Researcher: The target is a polymerase nucleotidyl transferase domain-containing protein from Chloroflexota.

Target sequence: MNPILQKLQSKAIADYCRRWQVVELAVFGSVLRDDFSDESDIDLLLTFDDSAQGTLYEYVLMKEEMEKFLSRDVDLIDRRALQRSKNRIRREDIEQTAKTIFT

Starting nanobody: DVQLQASGGGSVQAGGSLRLSCVASQNIDSFYWMGWYRQVPGSQRERVALIGDKTAVYAGSVEGRFTISRDNAKNSIYLQMNNLKPEDSAVYYCRAVLETEYWGQGTQVTVSS

The predicted pose of the binder on its target:
Amino acid sequence: MNPILQKLQSKAIADYCRRWQVVELAVFGSVLRDDFSDESDIDLLLTFDDSAQGTLYEYVLMKEEMEKFLSRDVDLIDRRALQRSKNRIRREDIEQTAKTIFT
Amino acid sequence: DVQLQASGGGSVQAGGSLRLSCVASQNIDSFYWMGWYRQVPGSQRERVALIGDKTAVYAGSVEGRFTISRDNAKNSIYLQMNNLKPEDSAVYYCRAVLETEYWGQGTQVTVSS
């Protein structure tokens, strides 16, 4: 198993999701492919609880926390923002290939 | 267990300033982030300002008036509160996050008209 995927299945990730009111965490992009390297960013797709009052302020700290945990650069995508995206090809590719790692 | 001790609250006239301090019982370098929250009776705690290694973020209602800072040598974070308003009156709590979260006991801020 990919070491990044092992870390993402840890108790620390469950605690992260509860802390930030994330009800689903998924990975997508190169972490799931054979071209994944030590230089690749980690792409994460987040679904927030409807009651979440998350603001733009918290996104930056959520990213910093995850980057510190994984020792890698991370891109966090809000699933609602993805669904509003006008780039249909990218949106559909992510939605079809993302692998859920926490619920 | 991590202990957080908040201090620096008090009473001040509107337009005044206060500086809050929060001292941790261990090196704050190890935390993912720390921050200040506030609560008035009957309401939920609200986020005021958060600080990580590289970034500080603020609630819109305090941006431009409050500054969060850290001093790793003193295991402390601070909240400099300028141009205080009556609506800033609350109990202020510091928070630290690692594998779990820790809260301080709070310090009262009262701003008079």

Modeller: All structures and outcomes here are computed predictions, not measurements.

Researcher: The first step is W33→Y in the binder's CDR1. The tryptophan rests against target W20 and hydrogen-bonds to target E65. What happens?

Modeller: The substitution is predicted to be harmless but no improvement, so the starting sequence remains the working design. Tyrosine keeps the W20 contact and loses the bond to E65, which suggests that tryptophan itself is dispensable.

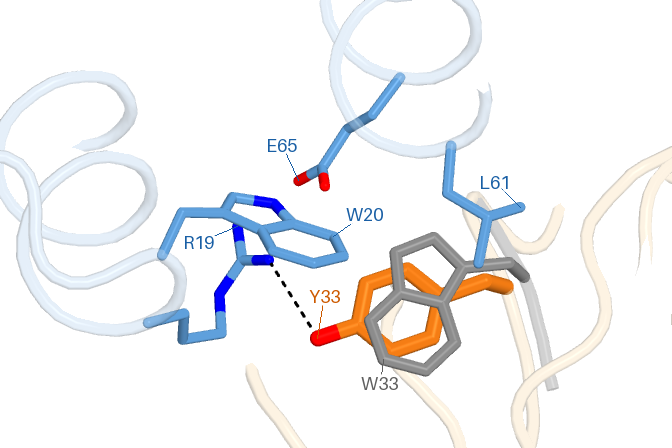
W33→Y beside target R19, W20, L61 and E65, with the old side chain gray, the new one orange and target residues blue. Each close-up shows one of several predicted models, with close polar atoms joined by dashes; a bond that most other predictions lack is treated as absent in the text.

Researcher: In CDR2, T55 touches target V60 and hydrogen-bonds to E64, while binder V57 lies against target Y57 and L61. What about T55→I with V57→K?

Modeller: That pair is predicted to be harmful and is dropped. The binder can no longer be placed reliably. Losing threonine's hydroxyl or putting a charge on a hydrophobic patch could each be responsible.

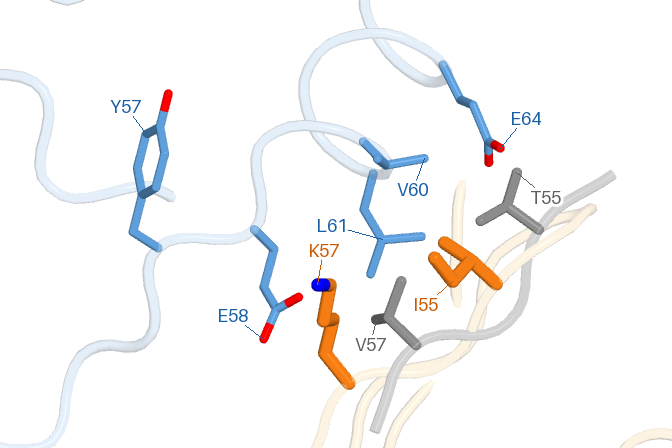
T55→I and V57→K with target Y57, E58, V60, L61 and E64.

Researcher: G52, also in CDR2, only grazes target L61 and E64. How does G52→P fare?

Modeller: It is predicted to be very harmful, and glycine stays. No dependable complex emerges, perhaps because proline restricts the backbone and distorts the loop.

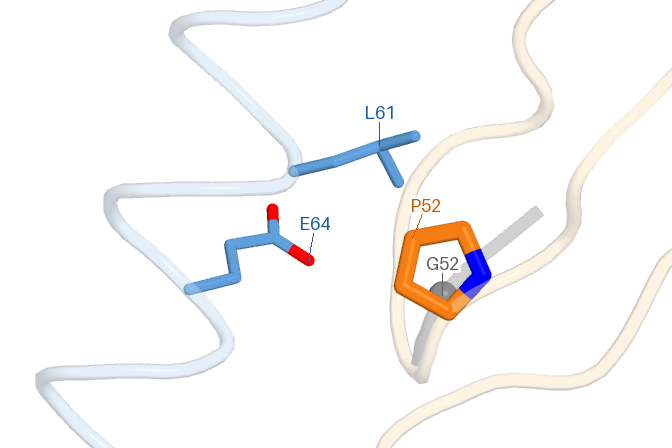
G52→P with target L61 and E64.

Researcher: And F31→H in CDR1? F31 hydrogen-bonds to target K68 through its backbone.

Modeller: Histidine is predicted to be harmful and is not kept. The binder's position becomes uncertain. A backbone bond needs no particular side chain, so that contact doesn't explain the loss.

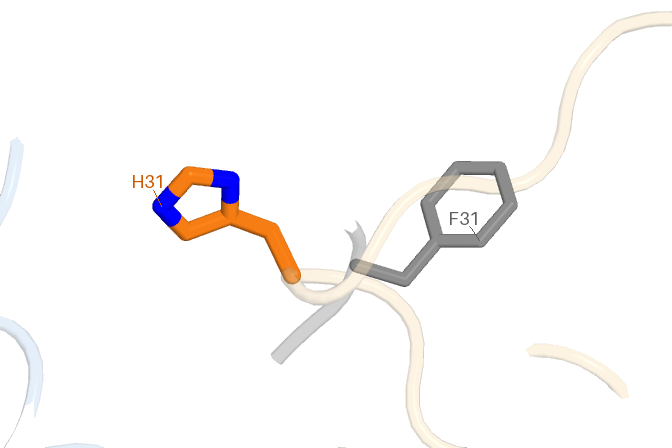
Close-up of the binder's F31→H.

Researcher: Back at binder G52, with its faint contact to target L61 and E64, what does G52→L do?

Modeller: It is predicted to be very harmful, so the working design is unchanged. There is no trustworthy placement to inspect, but leucine may be too bulky for the space between loop and helix.

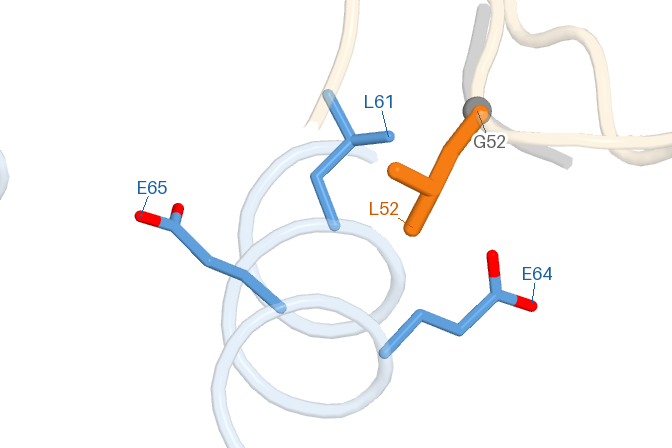
G52→L with target L61, E64 and E65.

Researcher: Next come L50→Y in CDR2 and R95→W in CDR3. L50 sits against target L61, and R95 just reaches target R19.

Modeller: Together they are predicted to be very harmful, and both are discarded. The docking becomes unreliable. The large rings may crowd the binding face, though neither can be blamed individually.

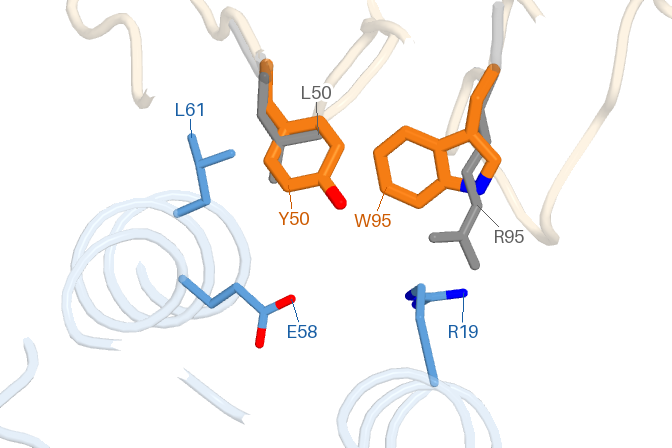
L50→Y and R95→W, overlaid on the earlier complex, with target R19, E58 and L61.

Researcher: What about F31→Y, where the binder's backbone bonds to target K68?

Modeller: This one is predicted to be harmless, with no gain, so F31 stays. The backbone bond survives. Since tyrosine is tolerated and histidine is not, a six-membered aromatic ring may help support the loop.

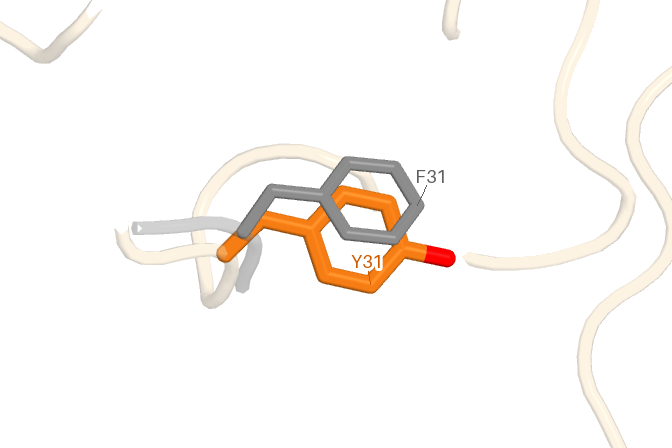
Close-up of the binder's F31→Y.

Researcher: Now Y32→D with D53→N. In CDR1, Y32 leans on target E65 and K68. In CDR2, D53 makes a backbone hydrogen bond to target E64 and a salt bridge with K68.

Modeller: The combination is predicted to be very harmful and is left behind. No clear binding arrangement remains. Aspartate at 32 would replace a packing ring with negative charge near target E65, while asparagine at 53 cannot form the salt bridge. Either could matter.

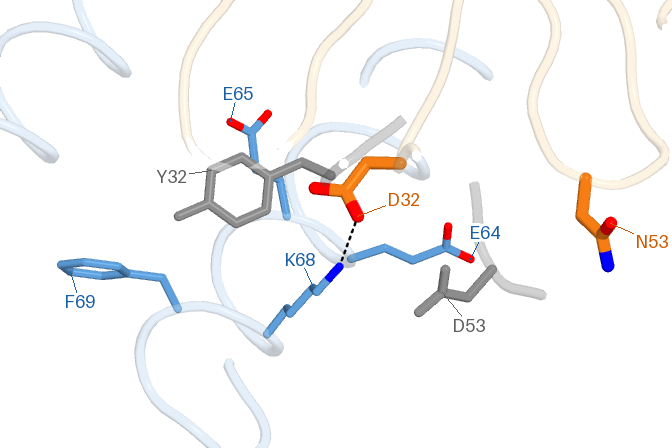
Y32→D and D53→N with target E64, E65, K68 and F69.

Researcher: How about G52→S, at the glycine that skims target L61 and E64?

Modeller: Serine is predicted to be helpful and enters the working design. It hydrogen-bonds to target E64. Meanwhile, binder D53 loses its backbone bond to E64, and their negative charges lie close together. Serine is probably small enough to fit where leucine does not, adding a polar contact without proline's constraint.

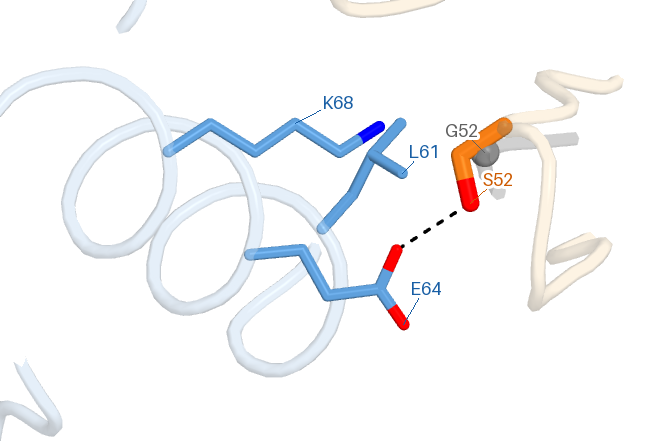
G52→S with target L61, E64 and K68.

Researcher: Binder V57 now only brushes target E58 and L61. What follows from V57→Y?

Modeller: The change is predicted to be very harmful, so valine remains. The binder has no well-defined placement, and the light contacts explain little. The ring may simply need more room than this site offers.

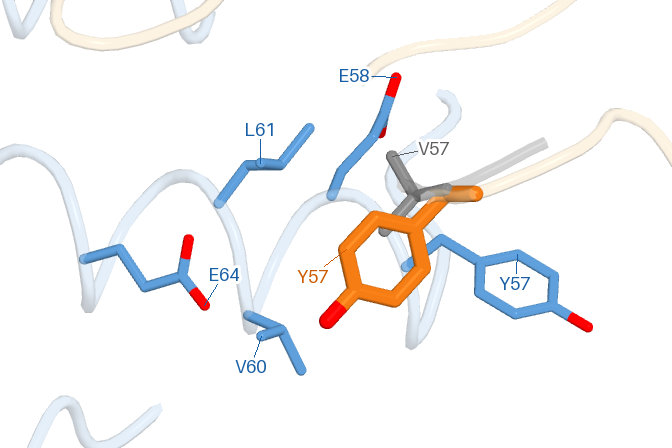
Binder V57→Y with target Y57, E58, V60, L61 and E64.

Researcher: Take F31→I with Y32→K in CDR1. F31 now hardly meets target K68, while Y32 still lies against target E65 and K68.

Modeller: This step is predicted to be very harmful, and neither substitution is kept. The complex is too uncertain to read contacts from. Both aromatic rings disappear, and the new lysine could repel target K68, but those effects can't be separated here.

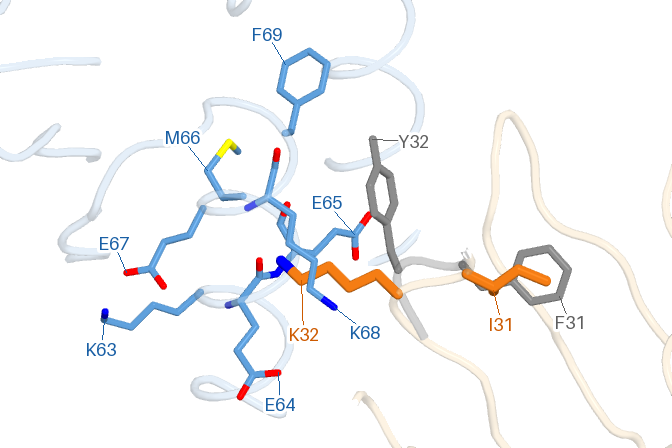
F31→I and Y32→K, overlaid on the earlier complex, with target residues K63 through F69.

Researcher: What of D29→S in CDR1 with L98→G in CDR3? Neither original residue has a consistent contact with the target.

Modeller: The pair is predicted to be helpful, and both join the working design. The new residues make no lasting target contact either, so contacts don't explain the gain. Loop shape or overall charge might contribute.

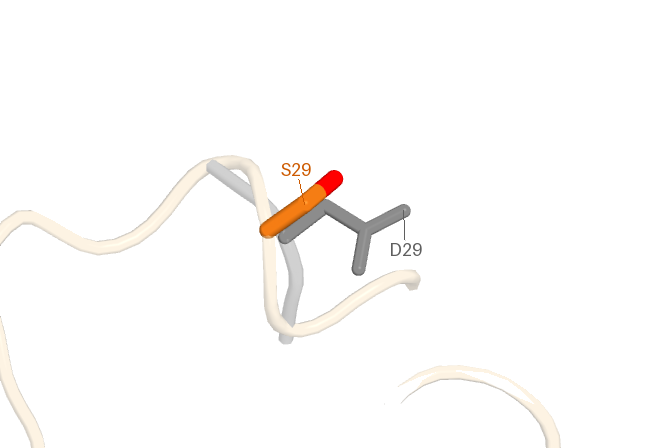
Close-up of the binder's D29→S.

Researcher: Then W33→S with R95→L. Binder W33 now presses on target R19, W20, L61 and E65 and hydrogen-bonds to E65. Binder R95 rests against target R19.

Modeller: These are predicted to be very helpful, and both are carried forward. S33 still touches and hydrogen-bonds to target E65, while L95 scarcely reaches R19. Elsewhere, binder Y32 gains contact with target F69, S52 with target L61, and framework R47 bonds to the backbone of target R19. Binder Y32 loses a backbone bond to target K68, and T55 its bond to target E64.

A smaller residue at 33 may let the surfaces settle together, and removing arginine at 95 may relieve repulsion from target R19. Neither substitution is tried alone, so the credit belongs to the pair.

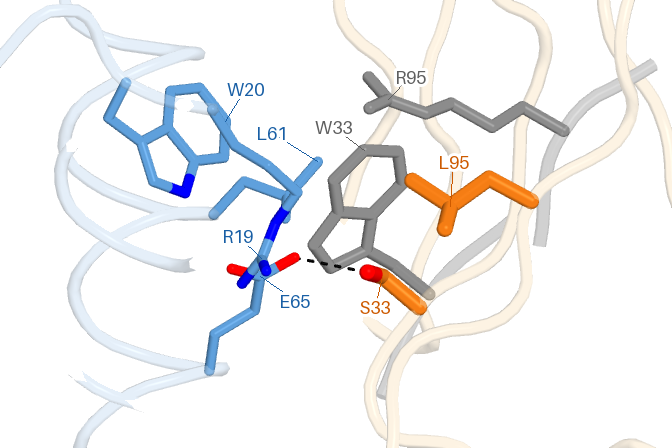
W33→S and R95→L with target R19, W20, L61 and E65.

Researcher: Binder Y32 now spans target E65, K68 and F69. What does Y32→K do by itself?

Modeller: Alone, it is predicted to be very harmful, so tyrosine stays. Lysine touches target K68 and F69 and makes a backbone bond to K68, but loses E65. Binder V97 gains contact with target F69, while binder K54 leaves target V60 and binder E101 loses its salt bridge with target R18. The ring probably seats the binder in a way a flexible, charged chain cannot, consistent with both earlier pairs that remove it.

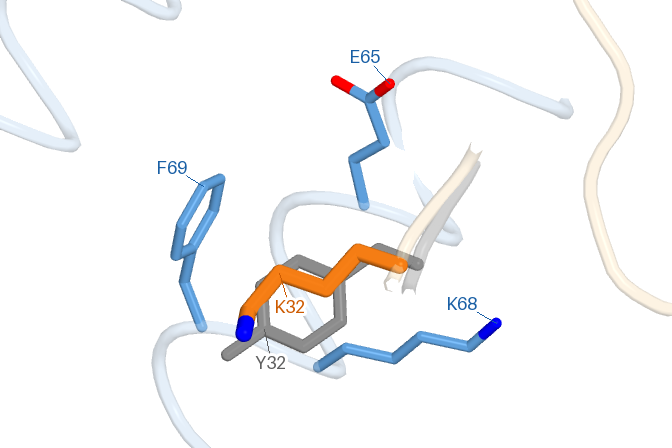
Y32→K with target E65, K68 and F69.

Researcher: And A56→P in CDR2, where alanine makes only glancing contact with target Y57?

Modeller: Proline is predicted to be harmful and is set aside. Its own contact is just as faint, but its neighbours rearrange. Binder L50 gains target L61 and T55 gains target Y57, while S52 comes off target L61, K54 comes off target V60, and D53 loses the backbone bond it has regained to target E64. That suggests proline reshapes CDR2.

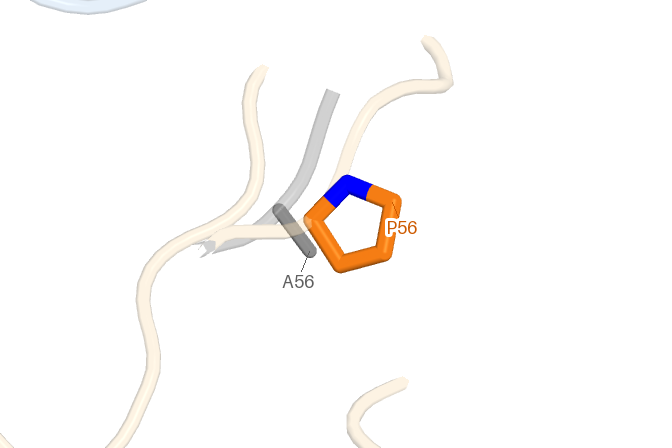
Close-up of the binder's A56→P.

Researcher: Next is S52→K with V97→Y. S52 touches target L61 and hydrogen-bonds to E64, and V97 in CDR3 sits against target R19.

Modeller: The two are predicted to be very harmful, and the working design stands. K52 keeps target L61 but loses the E64 bond, and Y97 touches target R19 and E65. The binder shifts, with Y32 leaving target K68 and F69 and S33 losing its bond to target E65. Crowding at 52 would fit the leucine result, although the ring at 97 may also contribute.

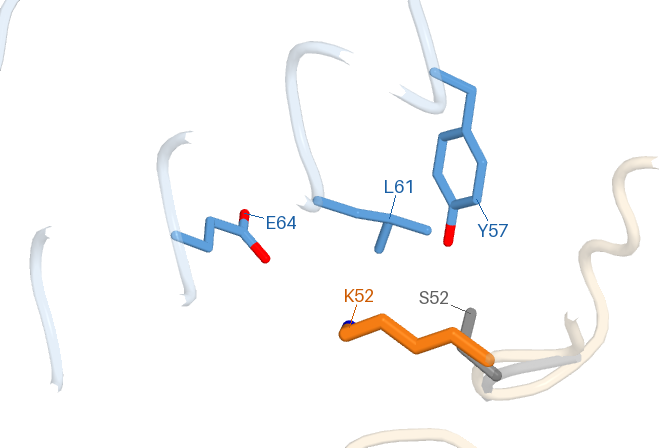
S52→K, with the two binders superimposed, near target Y57, L61 and E64.

Researcher: What about L50→K with A59→Q in CDR2? L50 now lies against target W20, and A59 lightly touches target Q53.

Modeller: That combination is predicted to be very harmful and is not adopted. Where the binder sits becomes unclear. Burying lysine's charge beside target W20 is a plausible cost, but the glutamine's share is unknown.

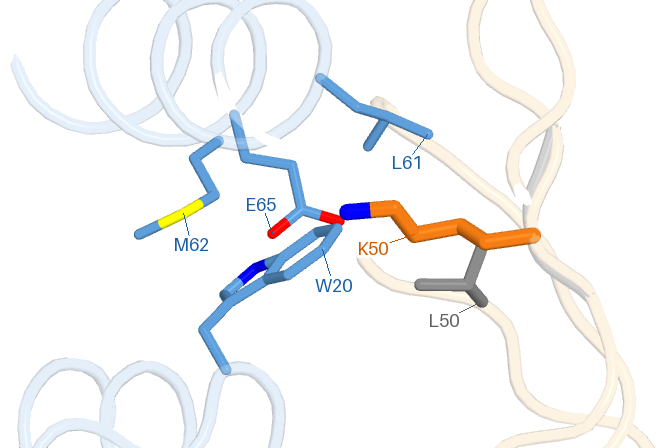
L50→K, overlaid on the earlier complex, with target W20, L61, M62 and E65.

Researcher: And L50→F, replacing that same leucine against target W20?

Modeller: Phenylalanine is predicted to be harmless, without an advantage, so leucine stays. The ring contacts target R19, while binder V57 picks up target W20. The site seems able to accommodate another nonpolar side chain by redistributing contacts.

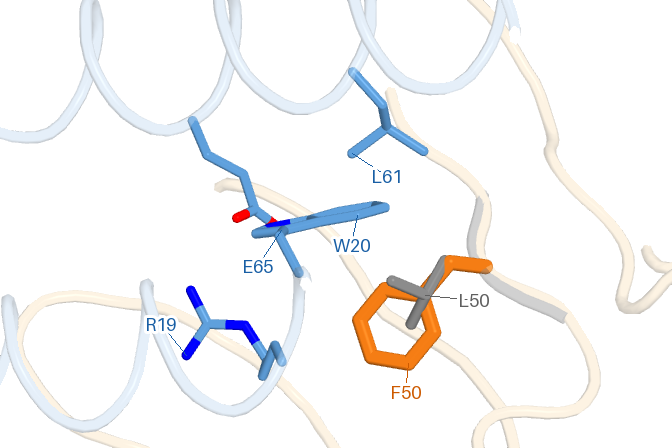
L50→F with target R19, W20, L61 and E65.

Researcher: Which design comes out best overall?

Modeller: The working design carrying D29→S, W33→S, G52→S, R95→L and L98→G. It is predicted to be far better than the start, and its interface is modelled with confidence.

Final sequence: DVQLQASGGGSVQAGGSLRLSCVASQNISSFYSMGWYRQVPGSQRERVALISDKTAVYAGSVEGRFTISRDNAKNSIYLQMNNLKPEDSAVYYCLAVGETEYWGQGTQVTVSS

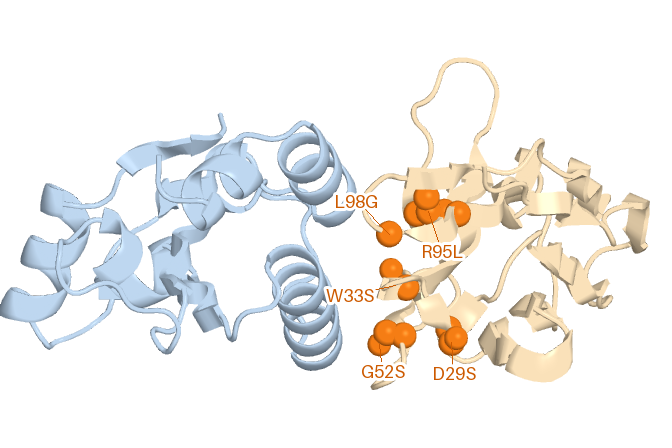
The whole final complex, with the target pale blue, the binder pale orange and side chains that differ from the start as orange spheres.

Researcher: What does this target want from a binder?

Modeller: The predictions favor an aromatic ring and small hydrogen-bonding side chains against the helix bearing target E64 and E65. Binder Y32 covers target E65, K68 and F69, while S33 bonds to target E65 and S52 to target E64. The support for S33 comes jointly with an uncharged leucine at 95, near target R19.

Along CDR2, they favor keeping compact T55 and V57 over the hydrophobic patch of target Y57, V60 and L61, with leucine or phenylalanine at 50. Binder Y37 and V97 lie against target R19. Salt bridges join binder R47 to target E58, D53 to target K68, and E101 to target R18 and R19, though no step changes one of these charged residues alone.

They disfavor bulk at binder positions 52 and 57, proline at 52 or 56, histidine at 31, and a charged residue in place of Y32.